# Nanobody design against an HK97-gp10 family protein

The target is an HK97-gp10 family putative phage morphogenesis protein from Peptostreptococcaceae.

Target sequence: MEIKITSDAEKILKKFNNTATVEKDVSKLVKDTLYNIEKDAKRDCPVDTGRLRGSITTNIISTYSGEVGTNVEYADYVNSGTRYQEAQPYFDSAVENNEDKFNDTLDEIIERLLE

Starting nanobody, numbered sequentially: QVQLVESGGGLVQAGGSLRLSCAASGNLRSFSIVGWYRQTPGSQRELVATIVRVRGRFAGNTNYVDSVKGRFTISGDNAKNTVYLQMSSLKPEDTAVYYCNLGRLTLRGGGLEEYWGQGTQVTVSS

Every structure and binding outcome here comes from prediction, and none has been measured.

## Trial 1: F31R/L107A

The binder's F31, in CDR1, packs against target I12, L106 and I110, while its L107, in CDR3, lies against target I5, T33, E99 and F102. The F31R/L107A variant is predicted to bind less strongly than the parent sequence, here the starting nanobody, and is set aside. It yields no reliable pose. Adding charge at one hydrophobic site and removing bulk from another could each be costly, and their effects cannot be separated.

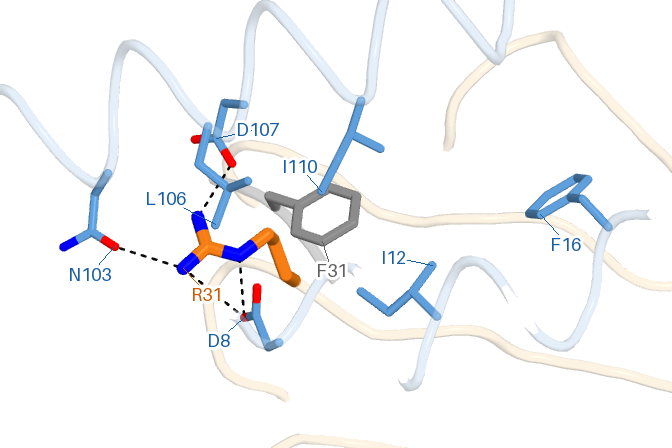
F31R near target I12, L106 and I110, with the old side chain gray, the new one orange and target residues blue. Here and below, any dashes link polar atoms that lie close in one sampled model; the text goes by what most predictions agree on, which may be fewer bonds.

## Trial 2: T50S

In CDR2, T50 rests against target K15. The binder with T50S is expected to bind about as avidly as the parent sequence. Serine only grazes K15, suggesting that the threonine methyl group contributes little. The mutation is not kept.

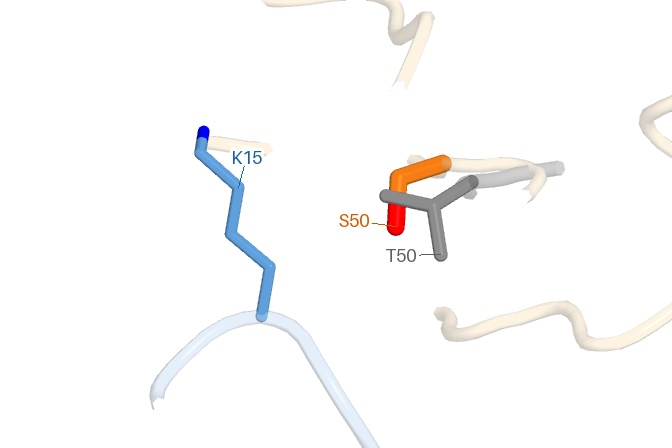
T50S beside target K15.

## Trial 3: G110L

The backbone of G110, in CDR3, hydrogen-bonds to target T6. With G110L, the binder is predicted to engage the target much as before. Leucine packs against T6 instead, and binder E114 gains a salt bridge to target K15. These contacts may simply offset the lost bond. The parent sequence stays.

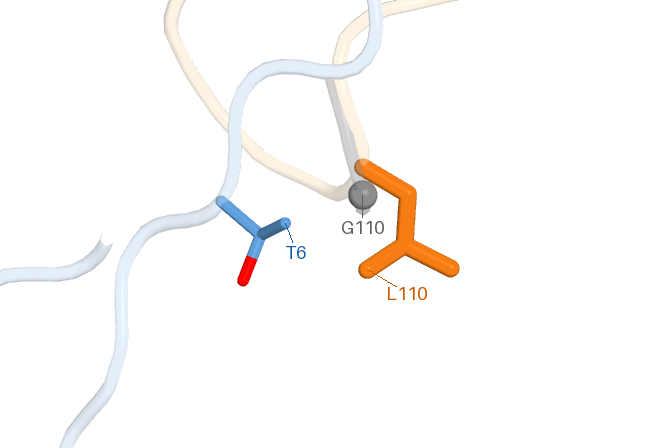
G110L beside target T6.

## Trial 4: S30R/L107Y

CDR1's S30 hydrogen-bonds to target D107, and binder L107 occupies the patch around target I5 and F102. Predicted binding after S30R/L107Y is about the same.

R30 gives up the D107 bond and packs on target N103, though the binder's F31 backbone now bonds to D107. Y107 retains leucine's contacts, adds target V95 and N98, and hydrogen-bonds to the V95 backbone. The patch appears to accommodate an aromatic ring, but the pair offers no net gain and is dropped.

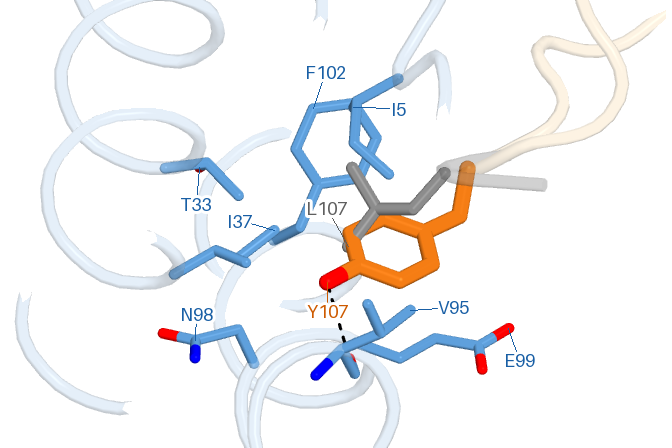
L107Y among target I5, T33, V95, N98, E99 and F102.

## Trial 5: S30Q/F31Y

This trial alters both S30, with its bond to target D107, and F31, which touches target I12, L106 and I110. The S30Q/F31Y mutations compromise predicted affinity and are discarded. No dependable pose emerges. As in trial 1, position 31 becomes more polar, which may suit its hydrophobic neighbors poorly, but glutamine could also be responsible.

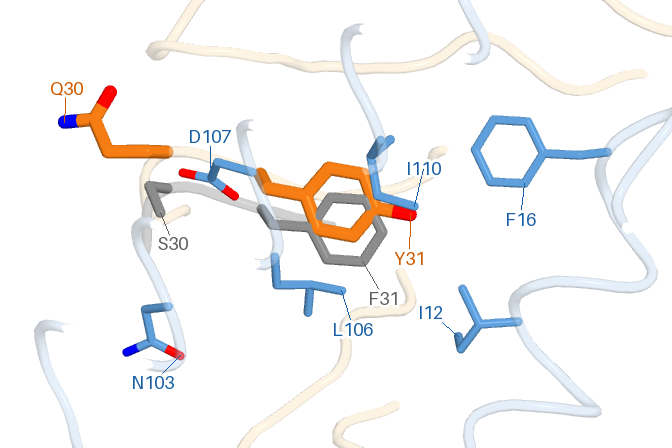
S30Q/F31Y near target I12, N103, L106, D107 and I110.

## Trial 6: V52I/E114H

V52, in CDR2, packs against target F16, while E114, in CDR3, has no stable target contact. The V52I/E114H variant is predicted to bind about as strongly as the parent sequence, which is retained.

The pose shifts, leaving I52 only brushing target F16 and L114, and H114 unengaged. Binder R29 and S30 gain polar contacts with target D107 and E111, respectively, while binder F31, I33 and V54 lose some packing. The changes seem to cancel.

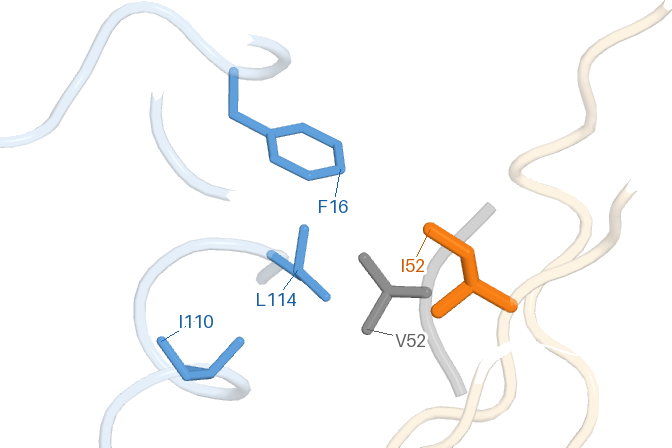
V52I near target F16, I110 and L114.

## Trial 7: R55K

CDR2's R55 packs against target D107 and E111 and forms a salt bridge with E111. The binder with R55K is expected to bind about as avidly as the parent sequence. Lysine preserves these contacts and adds a backbone hydrogen bond to D107, so either positive side chain appears to suit this acidic surface. Arginine stays.

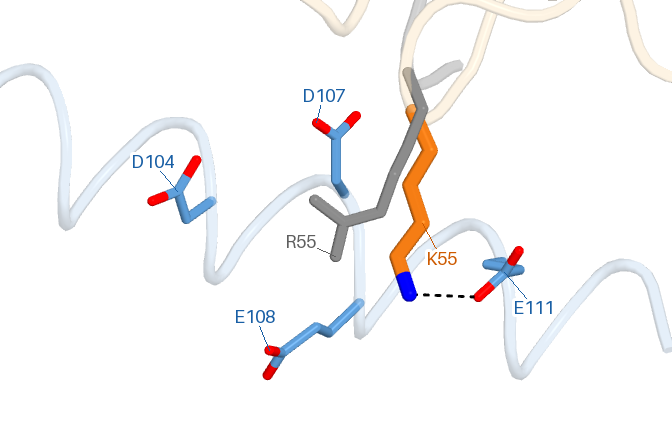
R55K near target D104, D107, E108 and E111.

## Trial 8: S30H

Here S30, the hydrogen-bond partner of target D107, changes alone. With S30H, the binder is predicted to engage the target far more readily, and this becomes the parent sequence.

Histidine keeps the bond and packs against target N103 and D107. The binder's F31 backbone also bonds to D107 and its E114 pairs with target K15, while the bond from binder G110 to target T6 disappears. The F31 and E114 contacts each appeared earlier without benefit, so the likelier explanation is a ring that supplies packing and hydrogen bonding together.

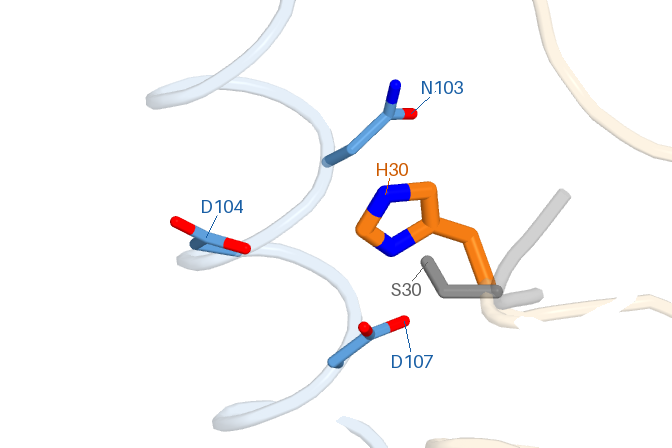
S30H near target N103, D104 and D107.

## Trial 9: R108K

In the new parent sequence, CDR3's R108 packs against target V95. Predicted binding after R108K is essentially unchanged. Lysine holds that contact, plausibly because it too is long and positively charged. Binder L105 and L112 lose some packing and E114 loses its salt bridge, at no evident cost. The mutation is not adopted.

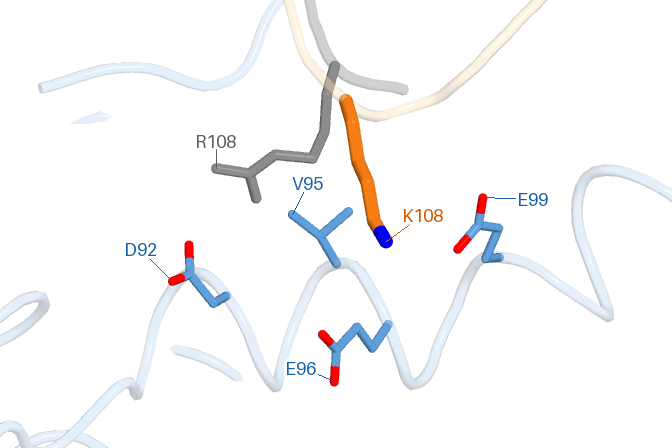
R108K near target D92, V95, E96 and E99.

## Trial 10: T106S/G109A

Within CDR3, T106 only skims target T6 and S7, and G109 has no persistent contact. The T106S/G109A mutations boost predicted affinity, and both carry forward.

Neither new residue steadily touches the target. Binder R55 switches a salt bridge from target E108 to D107, binder R108 moves from target V95 to E99, and binder L112 gains packing on target K15. Alanine may restrain the loop, or serine may let it settle differently, but neither is tested alone.

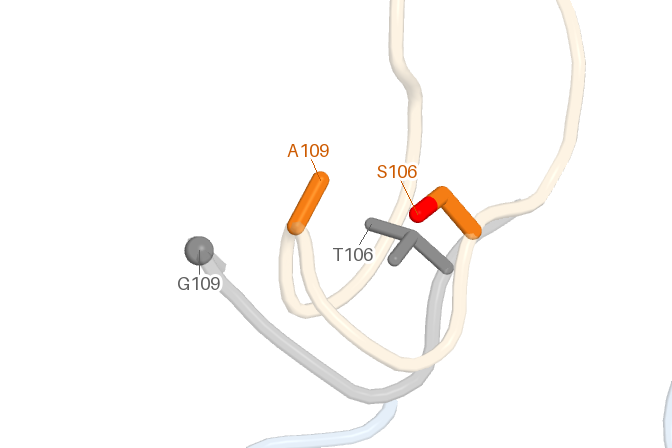
T106S/G109A, with no target residue close enough to draw.

## Trial 11: R29S

R29, in CDR1, now forms a salt bridge with target D104. The R29S variant is predicted to bind about as strongly as the parent sequence. Serine just grazes target D107. Binder R55 loses its bridge to D107, while binder T50 and N63 gain hydrogen bonds to the target's K15 backbone. The D104 bridge looks dispensable or readily compensated. R29 stays.

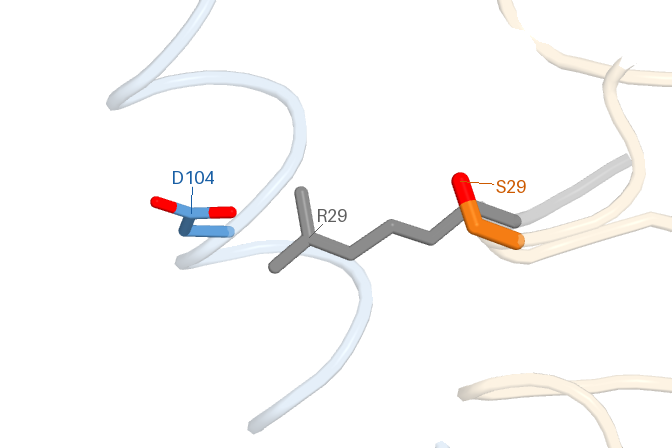
R29S near target D104.

## Trial 12: R53L

CDR2's R53 makes no lasting contact with the target. The binder with R53L is expected to bind more avidly than the parent sequence, and replaces it.

Leucine itself scarcely reaches target I110. Around it, binder S32 packs on target I110, binder V54 packs on target L114, and binder T50 bonds to the target's K15 backbone, while binder H30 and F31 lose some packing. Removing an unpaired charge may help the loops settle against this hydrophobic part of the helix.

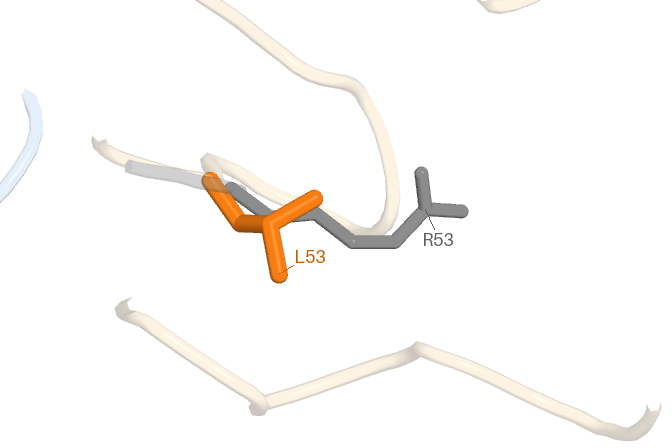
R53L, with no target residue near enough to show.

## Trial 13: R104K/L105K

In CDR3, R104 lightly touches target I12, while L105 sits against target A9, I12, F102 and L106. With R104K/L105K, the binder is predicted to engage the target far less readily, and the pair is dropped.

K104 has no stable contact. K105 leaves A9 and F102 and forms a salt bridge with target D107, which loses its hydrogen bond to binder H30. Putting charge into a hydrophobic site is the likely cost, although R104K may contribute.

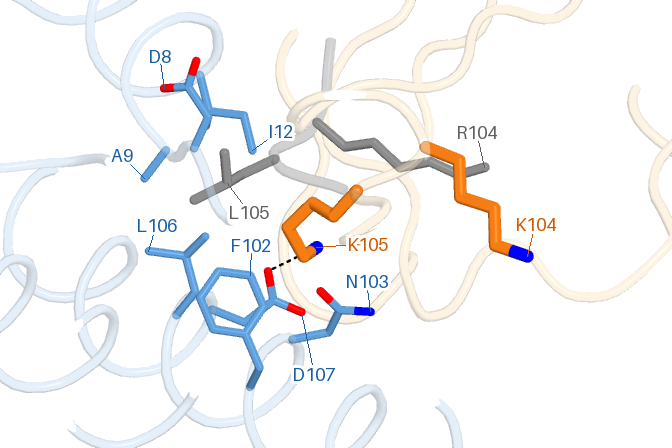
R104K/L105K near target A9, I12, F102, L106 and D107.

## Trial 14: L53Y/V54I

In CDR2, L53 grazes target I110, and V54 packs against target E111 and L114. Predicted binding after L53Y/V54I is weaker, so the parent sequence stands.

Y53 makes no steady contact, and I54 leaves L114 to lie against target D107, I110 and E111. Binder H30 and F31 regain packing, but the S32 and T50 contacts from trial 12 vanish, as does binder A59's contact with target L114. Extra bulk at either position may unseat the loop.

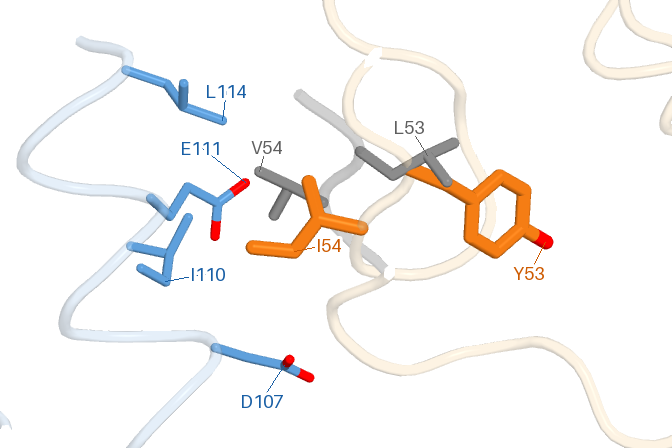
L53Y/V54I near target D107, I110, E111 and L114.

## Trial 15: G110Q

Binder G110 now makes a backbone-to-backbone hydrogen bond with target D8. The G110Q mutation compromises predicted affinity and is not kept.

Glutamine only brushes target T6 and D8, and the backbone pairing shifts to binder G111 and target T6. Leucine was tolerated in trial 3, before the D8 bond existed, so any need for glycine may depend on the present loop arrangement.

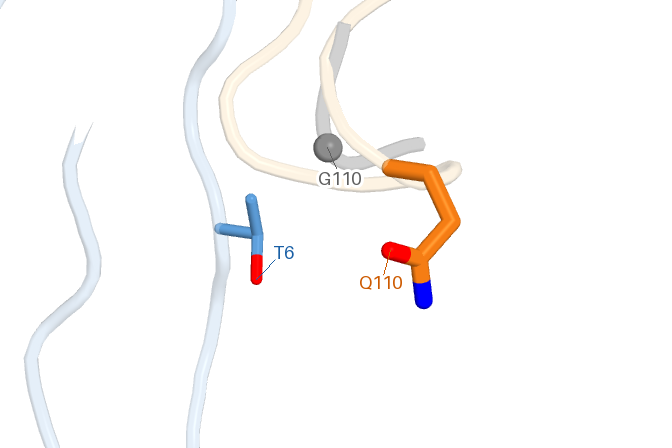
G110Q beside target T6.

## What this target wants from a binder

The best design is S30H/R53L/T106S/G109A, from trial 12. Its interface is modelled with confidence, and it is predicted to bind far more strongly than the starting nanobody.

Final sequence: QVQLVESGGGLVQAGGSLRLSCAASGNLRHFSIVGWYRQTPGSQRELVATIVLVRGRFAGNTNYVDSVKGRFTISGDNAKNTVYLQMSSLKPEDTAVYYCNLGRLSLRAGGLEEYWGQGTQVTVSS

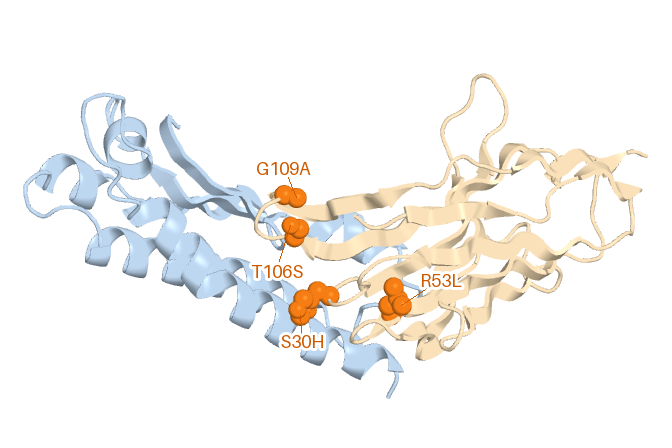
The final complex, with the target pale blue, the binder pale orange and side chains that differ from the start as orange spheres.

The predictions favor hydrophobic CDR3 side chains on the target's nonpolar patches: binder L105 against target A9, I12, F102 and L106, and binder L107 against target I5, I37, V95 and F102. In CDR2, they favor keeping V52 and V54 against target L114, with leucine at binder position 53.

Polar contacts surround this packing. Histidine at binder position 30, bonded to target D107, gives the largest predicted gain. Positive side chains at binder positions 55 and 108 suit target E111 and E99, and lysine serves about as well as arginine. Target K15 is held by binder Y37, T50, N63, N101 and E114. The predictions also favor S106 and A109 together in the binder, and G110 for pairing with the target's D8 backbone.

Changes to avoid in the binder are glutamine at 110 and, on the evidence of paired mutations only, charge at 105, alanine at 107, added bulk at 53 and 54, and polar replacements for F31, although F31 makes no steady contact in the final model.